# Designing a minibinder against an anti-sigma factor antagonist

The target was an anti-sigma factor antagonist from Bacteria candidate phyla.

Target sequence: MSTQLSIAFGESPDPAVKVVTLTGEMDEISLETLKNQMDPVLNDSAIKAVIFDLQNLSFINSKGIGYLVAVHTHLAKDHRKLLLARAQEAVMDVISLVGLTSIIPHFESPEKAFQGAL

Starting binder: DDDDEEEVKEEVERFLRILVRHHKKHGPISKERFKELLKDFLEFMVDMDDDFDEDIAEELVEEAMKELE

Predicted complex (target, then binder):
């Protein structure tokens, strides 16, 4: 069994804000599992914002970034938000190199991302 | 419906324009590598959104790359 990426749904002070903790690597192999687990969340209109907590994400490639853009775009159609938190240096370097933080905000903690979701 | 498709295309266009502008200012990577990144960014959109197909993705990448010229 390949488990390059583990997905956990965390607690949030607001049920309209879903915290999703990503552990491992985001690439074309692991993204299929992530997409399937996120479909119910993304299609739940009660969820106004999604926070990806990236503290345990060790790797992201261009396809992983494309998934982040796709989630952002899907949520934005209904004025819902995607926010990022706690990316490790290697992941942040990739995200910053392509300018993604100009579109999908990144925060130093899930708590600050939560305040940005309000 | 048609409004949803146009909104997705417009959001992707805005995203790609921001990336191209960033690359022009800071472009530590080659145009060839950057084009591959843009294609990878949109590949997942084709899988997730029935209204967003490969022809639209190719058109948007080509338009974005023209701004680097």
């Amino acid at each position: 069994m390949s488990t390059q990426l583990s997905i956990a749904f965390g607690e949030s002070p607001d049920p309209a804000v879903k915290v999703v903790t990503l552990t491992g690597e985001m690439d074309e192999i692991s993204l299929e599992t992530l997409k399937n687990q996120m479909d119910p969340v993304l299609n739940d209109s009660a969820i106004k914002a999604v926070i990806f907590d990236l503290q345990n994400l060790s790797f992201i490639n261009s396809k992983g970034i494309g998934y982040l853009v796709a989630v952002h775009t899907h949520l934005a159609k209904d004025h819902r938000k995607l926010l990022l938190a706690r990316a490790q240096e290697a992941v942040m370097d990739v995200i910053s190199l392509v300018g993604l933080t100009s579109i999908i905000p990144h925060f130093e903690s899930p708590e600050k991302a939560f305040q940005g979701a309000l | 419906d048609d409004d949803d498709e146009e909104e997705v295309k417009e959001e992707v266009e805005r995203f790609l324009r921001i990336l191209v502008r960033h690359h022009k200012k800071h472009g530590p990577i080659s145009k060839e590598r950057f084009k591959e990144l843009l294609k990878d960014f949109l590949e997942f959109m084709v899988d997730m959104d029935d209204d967003f197909d490969e022809d639209i993705a190719e058109e948007l990448v080509e338009e974005a790359m023209k701004e680097l010229e």

All structures and binding outcomes here are computational predictions, and none was measured.

## The two helices and their connecting loop

The first candidate combined L19→N and F44→Y. In helix 1 of the binder, L19 had touched the target's V98, while F44 in helix 2 lay against the target's L31, K35 and Y67. With these substitutions, binding was predicted to weaken, so the starting binder remained the working design. The candidate had no reliable placement on the target. Putting a polar amide beside a valine may have been costly, but neither substitution was tested alone.

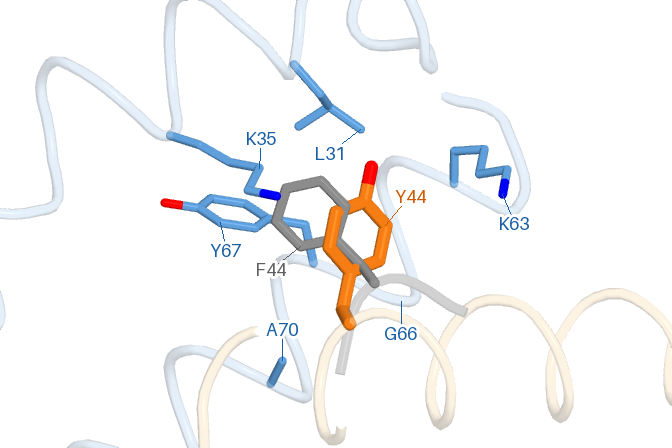
F44→Y near the target's L31, K35 and Y67, with the old side chain gray, the new one orange and target residues blue. In every panel, a dashed line is a polar contact in that particular model; the description keeps to bonds found in a majority of the models.

Next came E11→A, I18→Y and H22→Y, all in helix 1. E11 had hydrogen-bonded to the target's H72, I18 had touched its I103, and H22 had hydrogen-bonded to its backbone at S96 and L97. Predicted recognition was poorer, and the set was dropped. The binding geometry was uncertain, leaving lost polar contacts and crowding by the tyrosines as possibilities only.

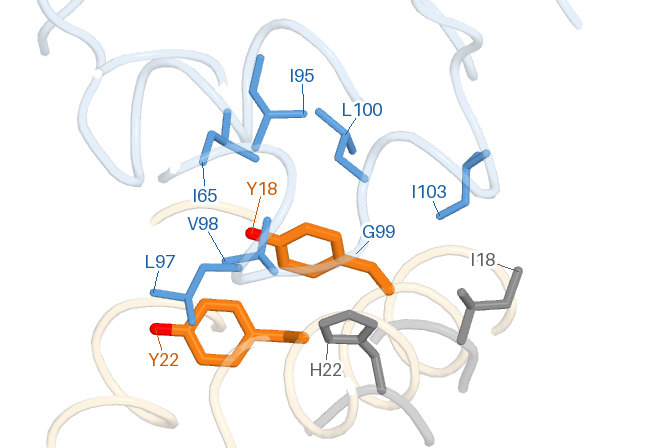
H22→Y and I18→Y, laid onto the earlier pose near the target's L97, V98 and I103.

F41→Y and F44→Q altered two aromatic residues of helix 2. F41 had covered the target's S62, I65, G66 and V98, and F44 its L31, K35 and Y67. The modelled interaction gained strength, and this became the working design. Q44 hydrogen-bonded to the target's K35 and rested against G66 and Y67, while Y41 only grazed G66. An amide plausibly suited the neighboring lysine better than a phenyl ring, though credit belonged to the pair.

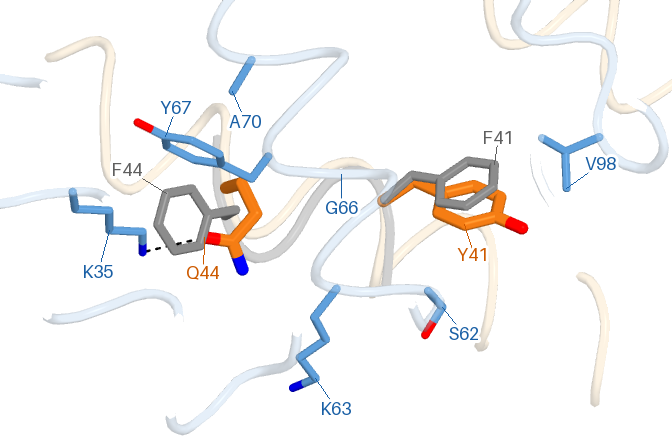
F44→Q and F41→Y near the target's K35, G66 and Y67.

P28→L changed a loop proline that had no consistent target contact in the working design. It made the binder far stickier in the prediction and was kept. L28 reached the target's L97, and the binder's F15 shifted from the target's V69 toward T73 and A76. A longer nonpolar side chain probably gave the loop a foothold and helped reseat the binder.

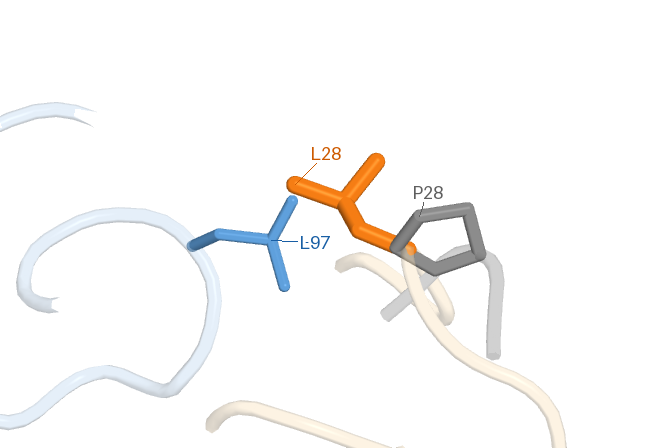
P28→L beside the target's L97, with the old binder laid onto the new pose.

## Helix 2 and the target's S62–K77 stretch

R33→A, M45→L and D49→E were introduced together. R33 had no regular partner, M45 sat against the target's A70 and T73, and D49, just past helix 2, formed a salt bridge with the target's K77. Binding was expected to stay about the same, and the working design stood. A33 stayed clear of the target, L45 retained the methionine's partners, and E49 kept the bridge while adding a hydrogen bond to the target's H74. Gains and losses may have cancelled.

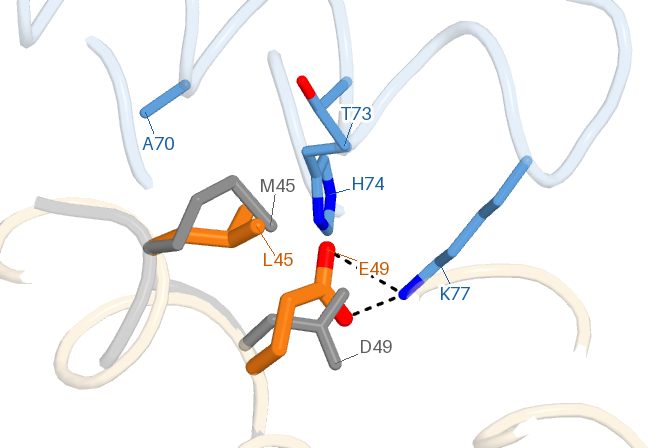
D49→E and M45→L near the target's A70, T73, H74 and K77.

Another candidate carried I29→L, E36→Q and Y41→L. The loop's I29 had touched the target's L97, and E36 had brushed its S62. Y41 by now lay against the target's V69 and A70 and hydrogen-bonded to T73. Predicted recognition was far poorer, and the set was discarded. L29 retained its partner, Q36 had none, and L41 moved to the target's I65 and G66. Losing the tyrosine's reach and hydroxyl was a likely cause.

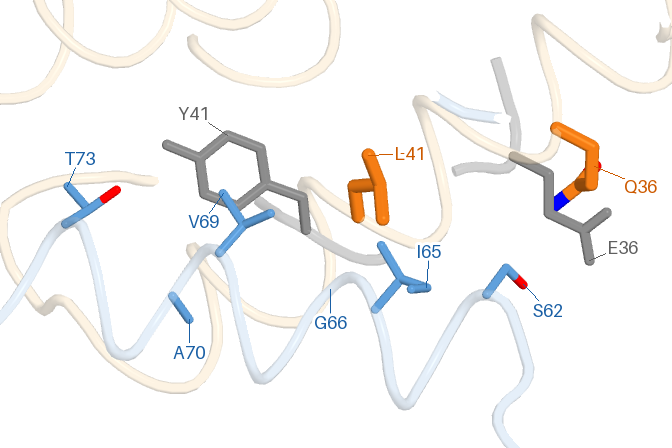
Y41→L and E36→Q near the target's S62, I65, G66 and T73.

D40→N neutralized an aspartate that hydrogen-bonded to the target's S62 and formed a salt bridge with its K63. The computed interaction kept roughly its strength, and D40 stayed. N40 lost the bridge but preserved the hydrogen bond and touched both residues, suggesting that the charge added little.

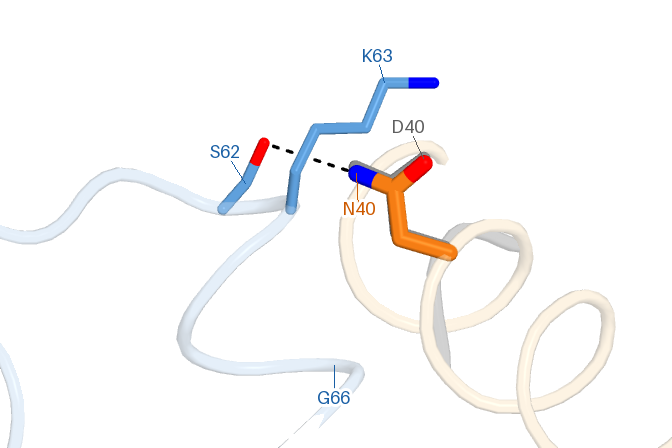
D40→N beside the target's S62 and K63.

M45→L was then tried alone, replacing the methionine against the target's A70 and T73. The binder came out far less sticky in the model, so M45 was retained. L45 touched the same residues, but the binder's E11 lost the target's K77, and F15 slid from the target's H72 and T73 to V69. Branched leucine may have disturbed the seating. If so, R33→A or D49→E had compensated earlier; the local contacts did not explain the difference.

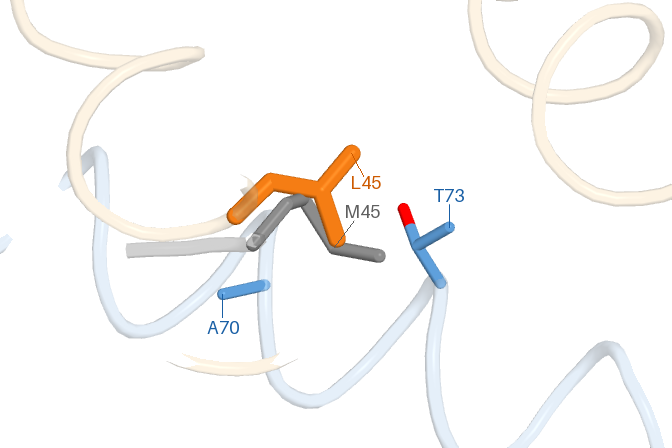
M45→L beside the target's A70 and T73.

Q44→N shortened the side chain that hydrogen-bonded to the target's K35 and touched G66 and Y67. Binding was predicted to remain similar, and Q44 stayed. N44 gave up only the G66 contact, so either amide seemed able to serve the lysine.

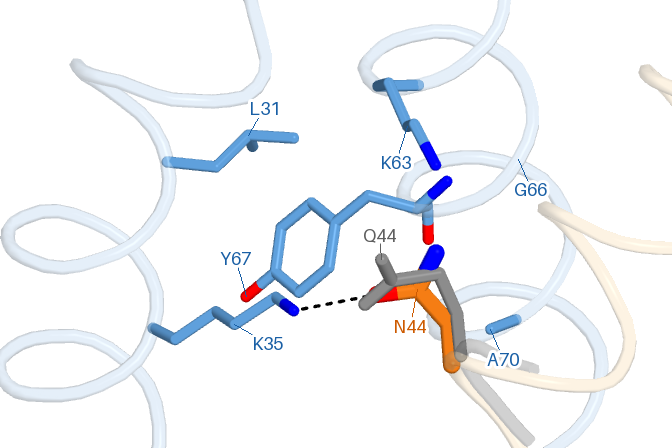
Q44→N near the target's K35, G66 and Y67.

D40→N was next paired with Y41→F. D40 had engaged the target's S62 and K63, and Y41 its V69, A70 and T73. Modelled recognition was far poorer, and the pair was rejected. N40 hydrogen-bonded to both of its neighbors on the target, but F41 retained only V69. Because D40→N alone had changed little, the result pointed to the tyrosine hydroxyl and its bond to T73.

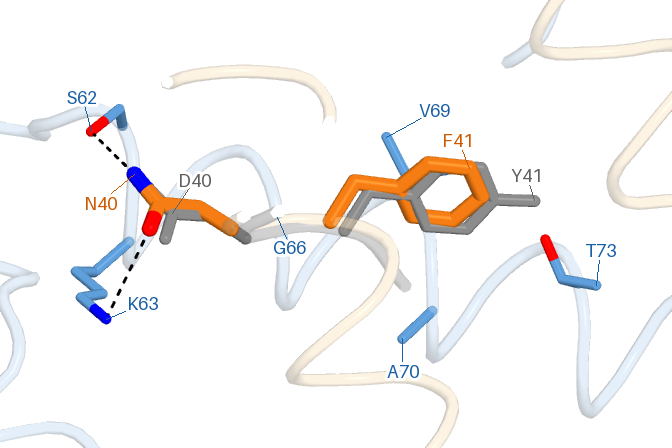
D40→N and Y41→F near the target's S62, K63, V69 and T73.

## Contacts along both helices

F15→T replaced a helix 1 ring that had spanned the target's H72, T73, A76 and I103. The predicted interaction gained strength, and the substitution was carried forward. T15 touched only I103, while the binder's E11 gained contact with the target's T73 and A76. The smaller residue may have let the helix settle more comfortably, even though the binder's E7 now approached the target's like-charged D78.

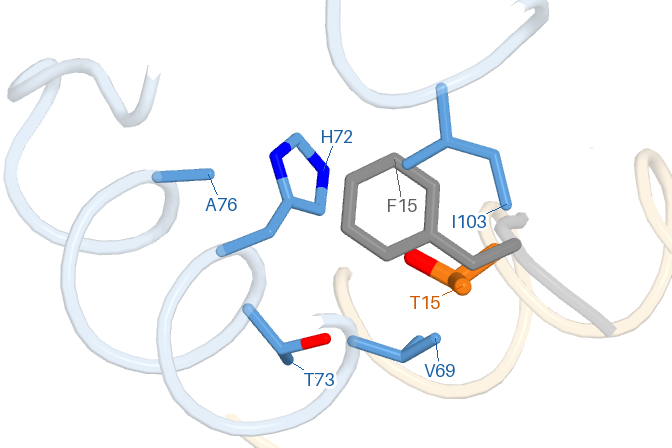
F15→T near the target's H72, T73, A76 and I103.

On this background, Q44→N again altered the glutamine beside the target's K35, G66 and Y67. It left the binder about as sticky in the prediction and was not adopted. N44 preserved the K35 hydrogen bond, although the binder's D47 lost its salt bridge to that lysine. The bridge was apparently dispensable here.

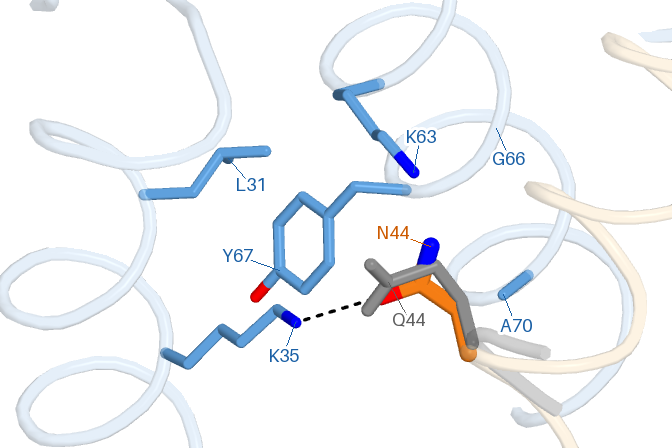
Q44→N beside the target's K35 and Y67.

V12→L, E36→S and M48→Q followed. V12 had only grazed the target's T73, and E36 its S62, whereas M48 nestled among the target's L42, Y67, A70, V71 and H74. Binding was predicted to weaken sharply, and the set was dropped. L12 still only brushed T73, S36 had no steady partner, and Q48 retained just H74. The binder's D49 also lost its bridge to the target's K77. A polar amide in that largely nonpolar pocket was the likeliest cause, though it was not isolated.

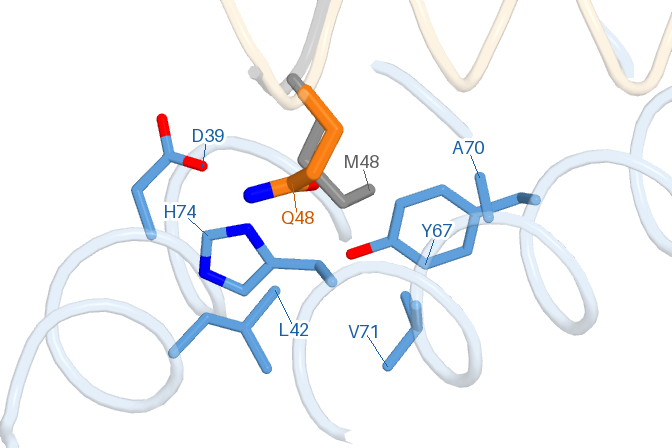
M48→Q near the target's L42, Y67, A70, V71 and H74.

D40→L and Y41→L replaced the residues that hydrogen-bonded to the target's S62 and T73, respectively. Computed recognition was far poorer, and neither was kept. L40 merely touched the target's K63, and L41 lay against I65, G66 and V69. Both hydrogen bonds and the K63 salt bridge were gone, and nonpolar contact apparently could not replace them.

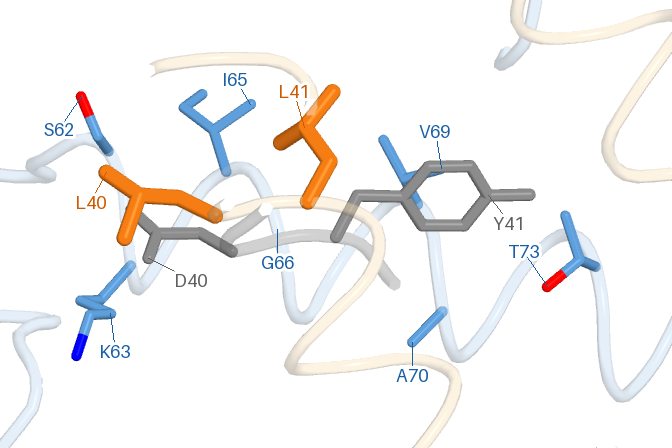
Y41→L and D40→L near the target's S62, K63, V69 and T73.

D40→N was revisited alone, at the aspartate facing the target's S62 and K63. The modelled interaction held about level, so D40 remained. N40 again kept the S62 hydrogen bond without the salt bridge, consistent with polarity mattering more than charge.

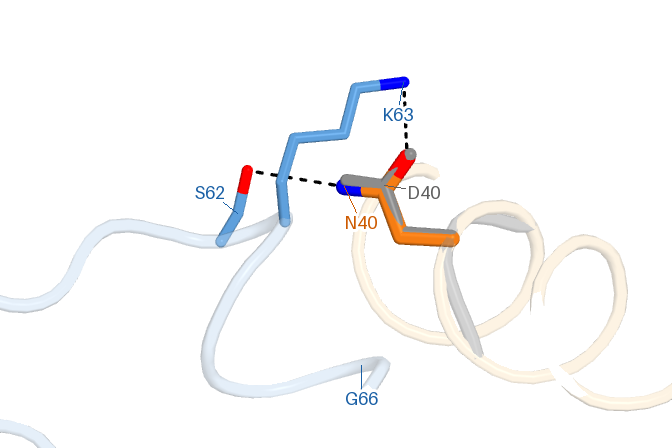
D40→N near the target's S62, K63 and G66.

I18→P, H22→F and D47→E involved both helices. I18 had touched the target's S102 and I103, H22 its V98 and G99, and D47 had formed a salt bridge with its K35. The trio made the binder stickier in the prediction and entered the working design. P18 retained I103, F22 and E47 kept their predecessors' partners, and the binder's T15 left I103 to touch the target's H72 and hydrogen-bond to T73. Phenylalanine plausibly suited the nonpolar patch, and proline, which usually strains a helix, may have repositioned T15. Their separate contributions remained unknown.

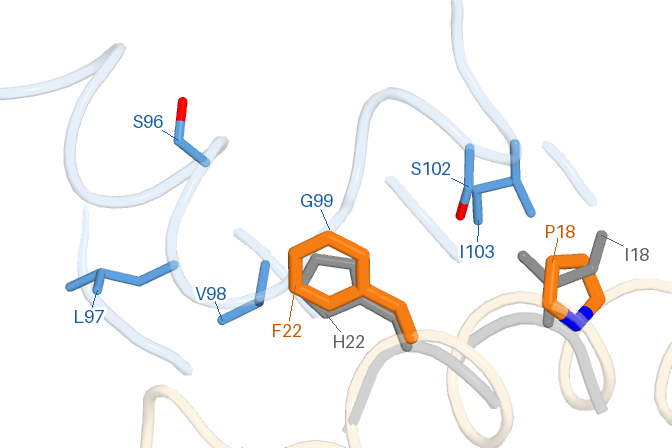
H22→F and I18→P near the target's V98, G99, S102 and I103.

With those in place, D40→N once more changed the partner of the target's S62 and K63. Binding was expected to stay about the same, and D40 was kept. N40 preserved the S62 hydrogen bond, which again seemed to suffice.

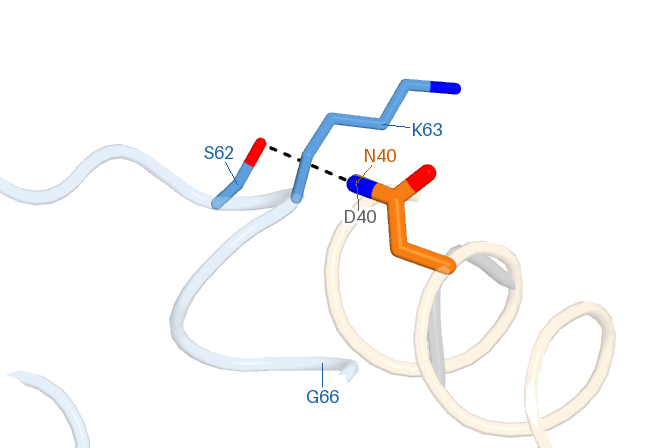
D40→N next to the target's S62 and K63.

## The whole interface

The best design carried F15→T, I18→P, H22→F, P28→L, F41→Y, F44→Q and D47→E. It was predicted to bind far better than the start, with a confidently modelled interface.

Final binder: DDDDEEEVKEEVERTLRPLVRFHKKHGLISKERFKELLKDYLEQMVEMDDDFDEDIAEELVEEAMKELE

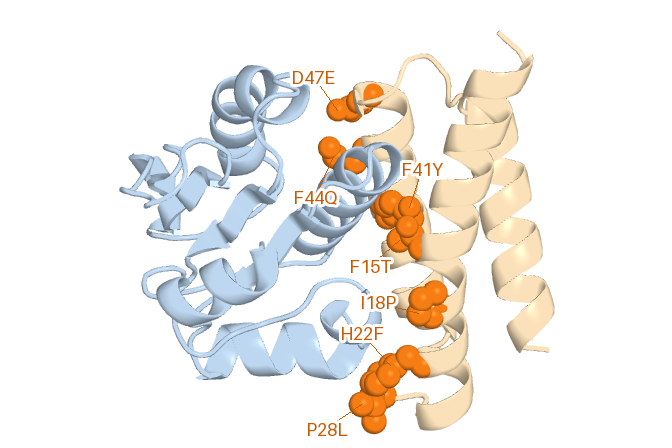
The final complex, with the target pale blue, the binder pale orange and side chains that differ from the start as orange spheres.

The predictions favored nonpolar cover for the target's L97, V98 and I103, most clearly from leucine at binder position 28, with L19, F22 and L37 alongside. They favored tyrosine at binder position 41 and threonine over phenylalanine at 15, both ultimately hydrogen-bonding to the target's T73. Methionines suited binder positions 45 and 48, around the target's A70.

At the polar edge, the models accepted aspartate or asparagine at binder position 40 for the target's S62, and either amide at 44 for its K35. Acidic residues at binder positions 47 and 49 paired with the target's K35 and K77.

The predictions argued against removing the binder's Y41 hydroxyl or introducing M45→L alone. Less certainly, since they came with other substitutions, they disfavored leucine at 40 and polar residues at 19 and 48.